# Exploring a minibinder against pyridoxamine 5'-phosphate oxidase

Target, bacterial pyridoxamine 5'-phosphate oxidase: MVEKQIKHVLKKRDRLLASAKTLGISVLVYEENVPFADVGYAPFIRAEGCFYIYSSHLSSHIRALINGSEARFFLIEDEEKSTNIWARVRLKFSADVLELARDDQRFSSLCSQIGKVHGPVMEMIRNFEDFHLFEIHPRHGTLVTGFAQAFSVSGSAFELTEHLRMS

Starting binder: MKKRETKSDRRERRQEEEEEFRKEARKIVKRRIKALQRILEELMTDKDISDKIKERRAKIVKEMLEYMAEQPGVSDEAEEEE

Folding the sequences together gives this model.
């Protein structure tokens, strides 16, 4: 890949990360030893390379995160911003997931940061006992920026590690 | 010796688990209502917040309270039929 093309890929990556507001969540759950995928989403903020979500355990995918289920995460550009619905810029990744307890020194600050991004509803729900704060630290993923433009990415900065071939 | 769980037993167990989850969810929603009511009271008595901001935030809280009151079994049980 030529250097100019790499710069465009990184720009699309950075635009996706700056504009997305909700994080897709897929979890692996077992029912009588049969694996099933469950899906959901949550509003997020990103700080120092980690994603933070604050969501209720009344949602099944949140209960799965609490229980340490395998999970995958997903970002995709808005439909209205896409010129080709089949080639929307998107990122999926694996991560380490840590629940932050309410007595964690960062809990109050992170809740305030979430409220600054997503509005005053956060101040109303931050004391709801069924809500949990998670820190999601990206490890490995796939960034797609167009047809035949799929890349392996690594780390919390989603650095490009490999151009994936379409064969 | 006890017998294995049948398909009918598994269905009954799942129904019981669903009902227990719904009961717990209703309790959680009732506690959320109490918390929102406290937030609304504190908002209306806060002298450091402008009347315009109070109105906007109070509207949001009242909308959340209205939504939660529509949940089965959350309001006064005599007034809400399931």
């Amino acid at each position: 890949m030529v250097e100019k093309q790499i710069k465009h890929v990184l720009k699309k990556r950075d635009r996706l990360l700056a504009s997305a507001k909700t994080l897709g969540i897929s979890v692996l759950v077992y029912e009588e030893n049969v694996p099933f995928a469950d899906v959901g989403y949550a509003p997020f903020i990103r700080a120092e390379g980690c994603f933070y979500i604050y969501s209720s355990h009344l949602s099944s995918h949140i209960r799965a995160l609490i229980n340490g289920s395998e999970a995958r995460f997903f970002l995709i550009e808005d439909e209205e911003k896409s010129t080709n619905i089949w080639a929307r810029v998107r990122l999926k990744f694996s991560a380490d997931v840590l629940e932050l307890a309410r007595d964690d020194q960062r809990f109050s600050s992170l809740c305030s940061q979430i409220g600054k991004v997503h509005g005053p509803v956060m101040e109303m729900i931050r004391n709801f006992e069924d809500f949990h704060l998670f820190e999601i630290h990206p490890r490995h993923g796939t960034l797609v920026t167009g047809f035949a433009q799929a890349f392996s990415v690594s780390g919390s900065a989603f650095e490009l590690t490999e151009h994936l071939r379409m064969s | 010796m006890k017998k294995r769980e049948t398909k009918s037993d598994r269905r009954e167990r799942r129904q019981e688990e669903e009902e227990e989850f719904r009961k717990e969810a209703r309790k959680i929603v009732k506690r959320r209502i109490k918390a929102l009511q406290r937030i609304l009271e504190e908002l209306m008595t806060d002298k450091d917040i402008s009347d315009k901001i109070k109105e906007r935030r109070a509207k949001i809280v009242k909308e959340m309270l209205e939504y939660m009151a529509e949940q089965p079994g959350v309001s006064d049980e005599a007034e809400e039929e399931e």

All structures and outcomes here are computed predictions, not measurements.

## Trial 1: A25->G + M64->I

A25, in the binder's first helix, grazes target L58, while M64, in its second helix, rests against target M124. With both mutations, the binder is predicted to hold the target far less firmly, and no reliable pose emerges. Glycine may loosen the helix, or isoleucine may lack methionine's reach; the trial cannot separate these possibilities.

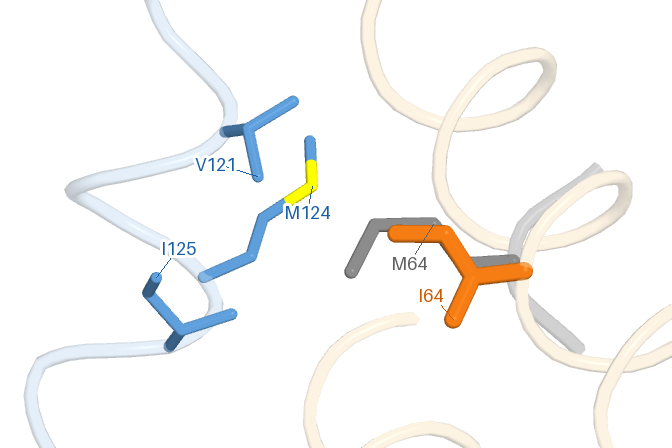
M64->I near target V121, M124 and I125, with the old side chain gray, the new one orange and target residues blue. These views use one predicted model apiece and draw its polar contacts as dashes; the discussion ignores those that don't recur across predictions.

## Trial 2: A35->V

Binder A35, in the first helix, sits against target loop residue F128. The mutation makes the binder stickier in the model and enters the parent sequence. Valine keeps F128 and reaches target N127, while binder I60 gains target P120 and binder M64 gains F128. The extra methyl groups probably fill space beside the aromatic ring.

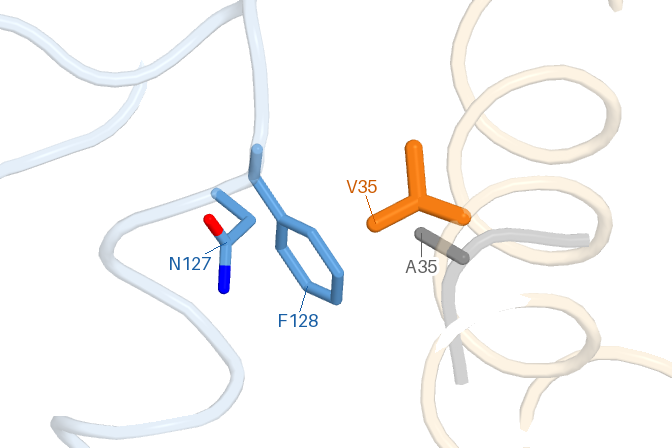
A35->V beside target N127 and F128.

## Trial 3: F21->D + R32->S

Binder F21 lies against target L58 and R63. Binder R32 hydrogen-bonds to target S56, leans on F128 and forms a salt bridge with D130. For predicted binding, this pair is a large step backward from the parent sequence, leaving no dependable pose. Aspartate cannot supply a ring's nonpolar surface, and serine lacks arginine's length and charge, so either could be responsible.

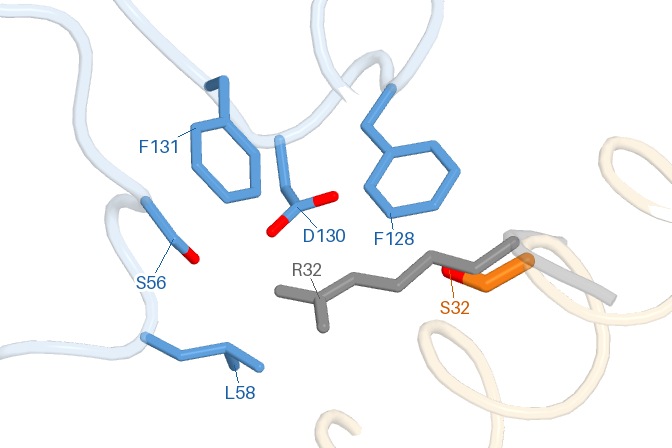
R32->S overlaid on the parent's pose, with target S56, L58, F128, D130 and F131.

## Trial 4: R14->S + R32->Y + V35->R

Binder R14 brushes target E31, R32 engages S56, F128 and D130, and V35 meets N127 and F128. Much of the predicted affinity is lost, and the model cannot place the binder convincingly. Tyrosine cannot form the salt bridge and arginine may crowd valine's niche, though no mutation is tested alone.

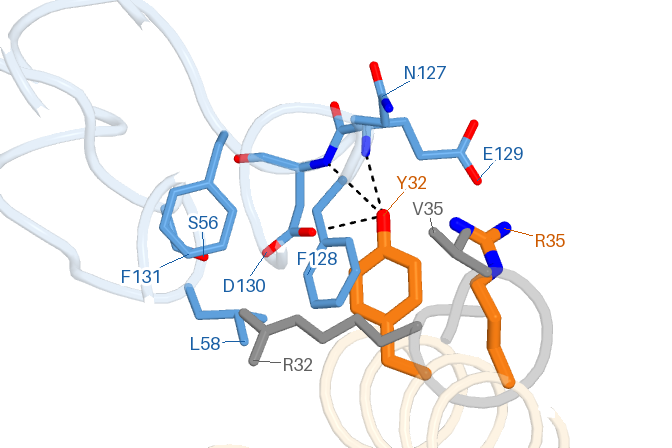
R32->Y + V35->R near target S56, L58 and N127 through F131.

## Trial 5: L36->I

Binder L36, in the first helix, contacts target F128. With isoleucine here, the modelled grip is much weaker and the pose is uncertain. The two residues match in size and are both hydrophobic, so shape probably matters: branching next to the backbone may spoil the fit against the ring.

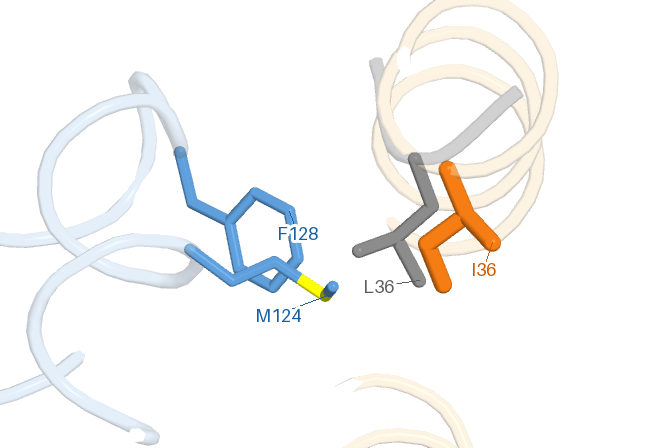
L36->I with target M124 and F128.

## Trial 6: L36->T

The parent sequence still has L36 against target F128. Threonine leaves the binder far less sticky in the prediction, without a credible pose. It branches like isoleucine but is smaller and polar, again suggesting that this site needs leucine's particular nonpolar shape.

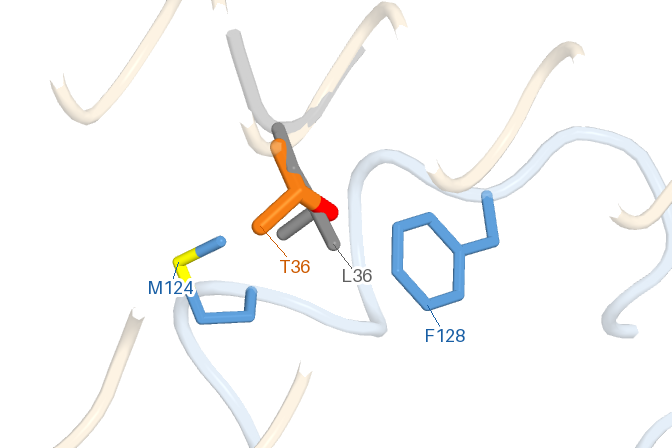
L36->T with target M124 and F128.

## Trial 7: R13->L + F21->K + R57->I

Binder R13 forms a salt bridge with target E32, F21 covers L58 and R63, and R57, in the second helix, lies along M124. Together the mutations are a major setback for computed binding, and no trustworthy complex results. The salt bridge becomes impossible and lysine could repel target R63, but the cause remains unresolved.

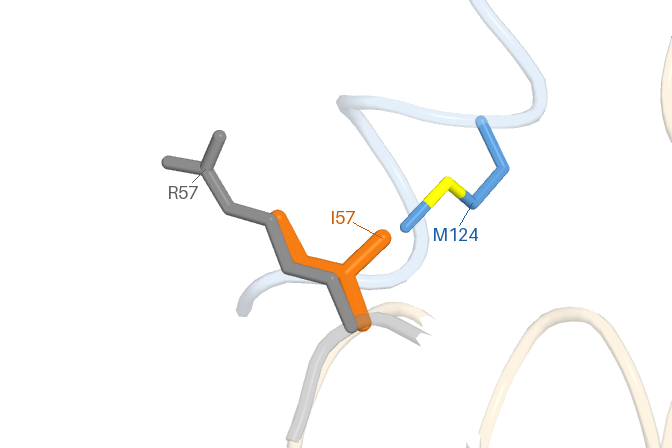
R57->I overlaid on the parent's pose, beside target M124.

## Trial 8: L36->R

Here arginine replaces the binder leucine touching target F128. Predicted affinity falls sharply, and the binder finds no settled position. A long, charged side chain probably suits this hydrophobic patch poorly; like isoleucine and threonine, it cannot reproduce leucine's fit.

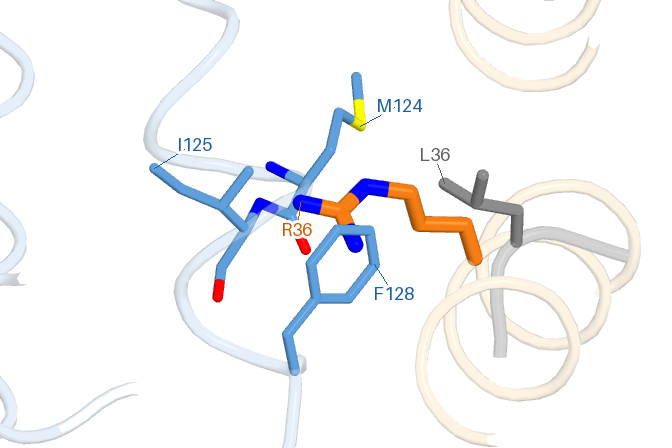
L36->R overlaid on the parent's pose, with target M124, I125 and F128.

## Trial 9: R13->H + R31->L + I39->V

In the first helix, binder R13 pairs with target E32, R31 skims E129, and I39 contacts M124 and N127. The variant is expected to hold the target about as firmly, so the parent sequence stays.

H13 makes no lasting contact, but binder R14 takes over the E32 salt bridge, perhaps compensating. L31 still skims E129, V39 only grazes M124, and binder I60 loses target P120.

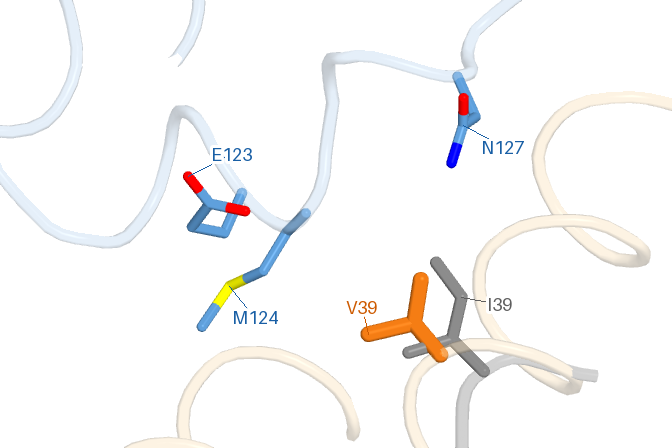
I39->V near target E123, M124 and N127.

## Trial 10: V29->Y + V61->A

Binder V29, in the first helix, has no persistent target contact, while V61, in the second, presses on target M124. The pair increases predicted stickiness and is carried forward.

Y29 reaches target L58, and A61 keeps only slight contact with M124. Binder L36 now meets M124, R57 meets target E123, and I60 meets target V121. The ring may add useful buried surface while alanine lets its neighbors settle closer, but neither can take sole credit.

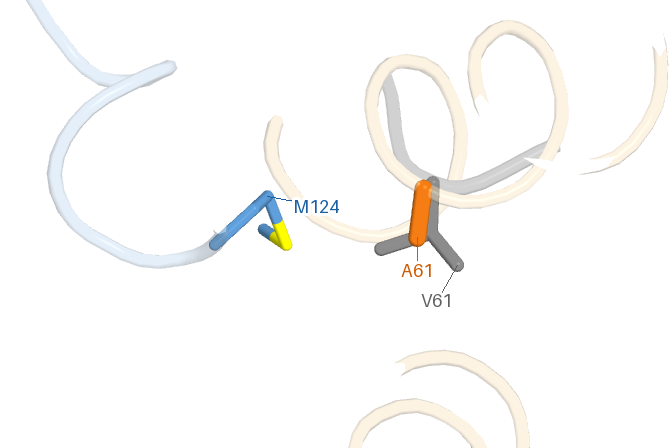
V61->A beside target M124.

## Trial 11: R32->I + A61->M

Binder R32 ties together target S56, F128 and D130, while A61 lightly touches M124. Modelled binding is far below that of the parent sequence, with no convincing pose. Isoleucine removes arginine's polar interactions, and methionine may overfill the space beside M124. Every replacement of R32 has fared badly, though always alongside other mutations.

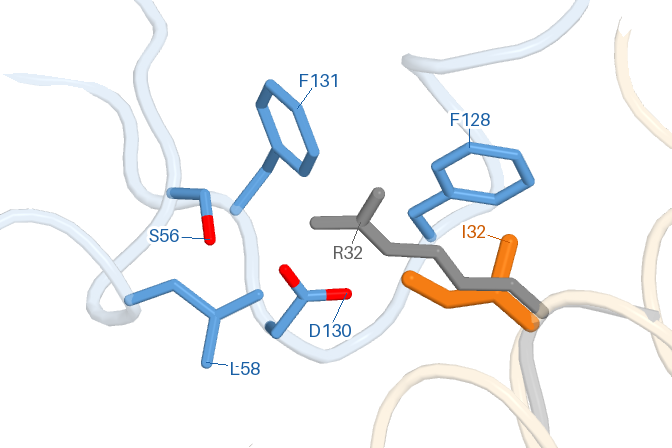
R32->I overlaid on the parent's pose, with target S56, L58, F128, D130 and F131.

## Trial 12: R31->Q

Binder R31 makes glancing contact with target E129. Predicted affinity is essentially unchanged, and the parent sequence is retained. Glutamine keeps that light touch, while binder I39 loses target N127. As with leucine earlier, removing the charge seems to cost little, although R31 formed a salt bridge with E129 in the starting design.

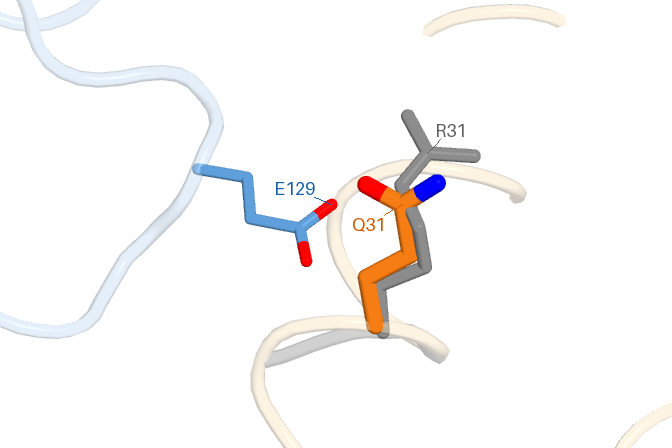
R31->Q beside target E129.

## Trial 13: L36->W + I60->A + M64->T

Binder L36 and M64 both contact target M124 and F128, and I60 covers P120, V121 and M124. With these mutations, the predicted hold is much looser and no pose is well supported. Tryptophan may be too bulky while alanine and threonine leave gaps, plausibly disrupting the hydrophobic cluster as a whole.

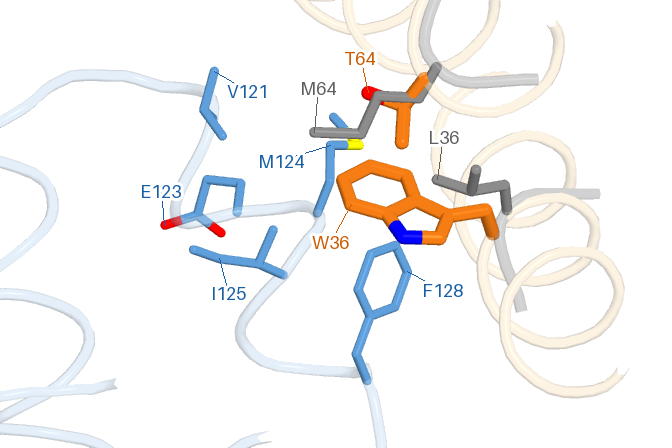
L36->W + M64->T overlaid on the parent's pose, with target V121, E123, M124, I125 and F128.

## Trial 14: I28->A + R56->K + M68->A

Binder I28 contacts target L58 and D130; in the second helix, R56 meets P120 and M68 meets F128. The variant comes out about equally sticky in the model and is not adopted.

A28 retains both partners, K56 only brushes P120, and A68 loses contact. Binder L36, I39 and R57 also let go of target M124, N127 and E123, respectively. The contacts do not explain why these losses cost so little.

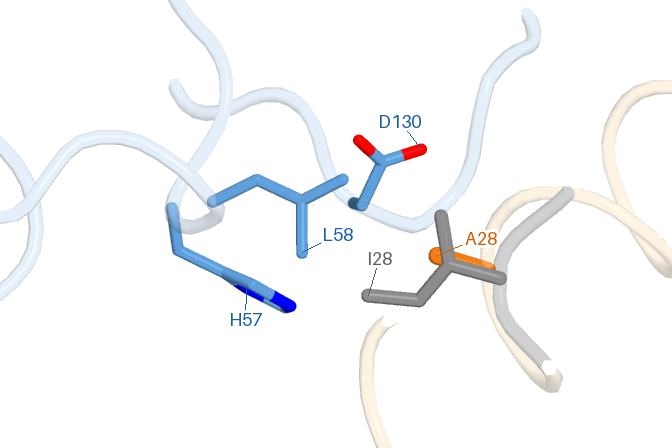
I28->A near target H57, L58 and D130.

## Trial 15: E17->K + E24->M + R56->E

Binder E17 and E24, in the first helix, have no stable target partners, while R56 rests on target P120. For predicted binding, the combination improves on the parent sequence and replaces it.

K17 grazes target E31, M24 lightly touches H57, L58 and R63, and E56 keeps P120. Lysine may complement the acidic E31 and methionine may add nonpolar cover, but these contacts are faint and the contributions cannot be separated.

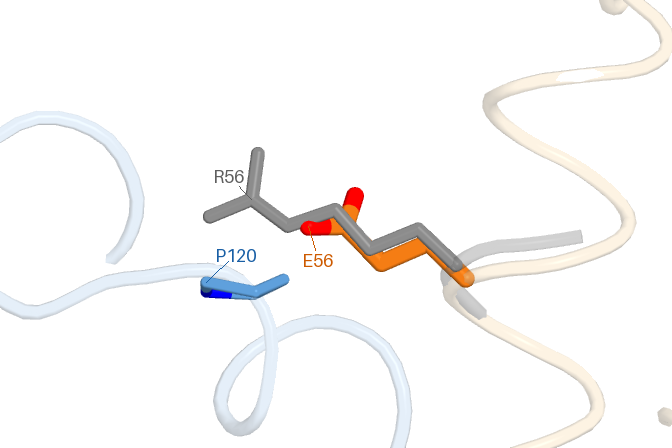
R56->E beside target P120.

## What this target wants from a binder

The best design carries E17->K + E24->M + V29->Y + A35->V + R56->E + V61->A. It is predicted to bind far better than the starting design, with a confidently modelled interface.

Final binder: MKKRETKSDRRERRQEKEEEFRKMARKIYKRRIKVLQRILEELMTDKDISDKIKEERAKIAKEMLEYMAEQPGVSDEAEEEE

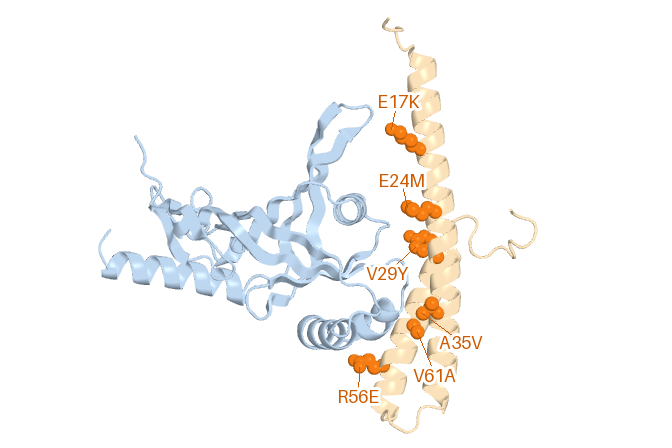
The final complex, with the target pale blue, the binder pale orange and side chains that differ from the start as orange spheres.

The predictions favor closely fitted hydrophobic side chains over the target's P120–N127 helix and neighboring F128, supplied by binder V35, L36, I39, I60 and M64. The cleanest evidence supports valine over alanine at 35, and leucine over isoleucine, threonine or arginine at 36. Alanine at 61 is favored, though only tested together with Y29.

On evidence from combined mutations, the predictions also favor aromatic F21 and Y29 against target L58, and R32 linking target S56, F128 and D130. Binder R13 and R57 add salt bridges to target E32 and E123, although the first appears replaceable by one from binder R14. Binder positions 28, 31, 56 and 68 seem more tolerant. The changes to avoid are reshaping L36, putting a charge at 21 and removing R32.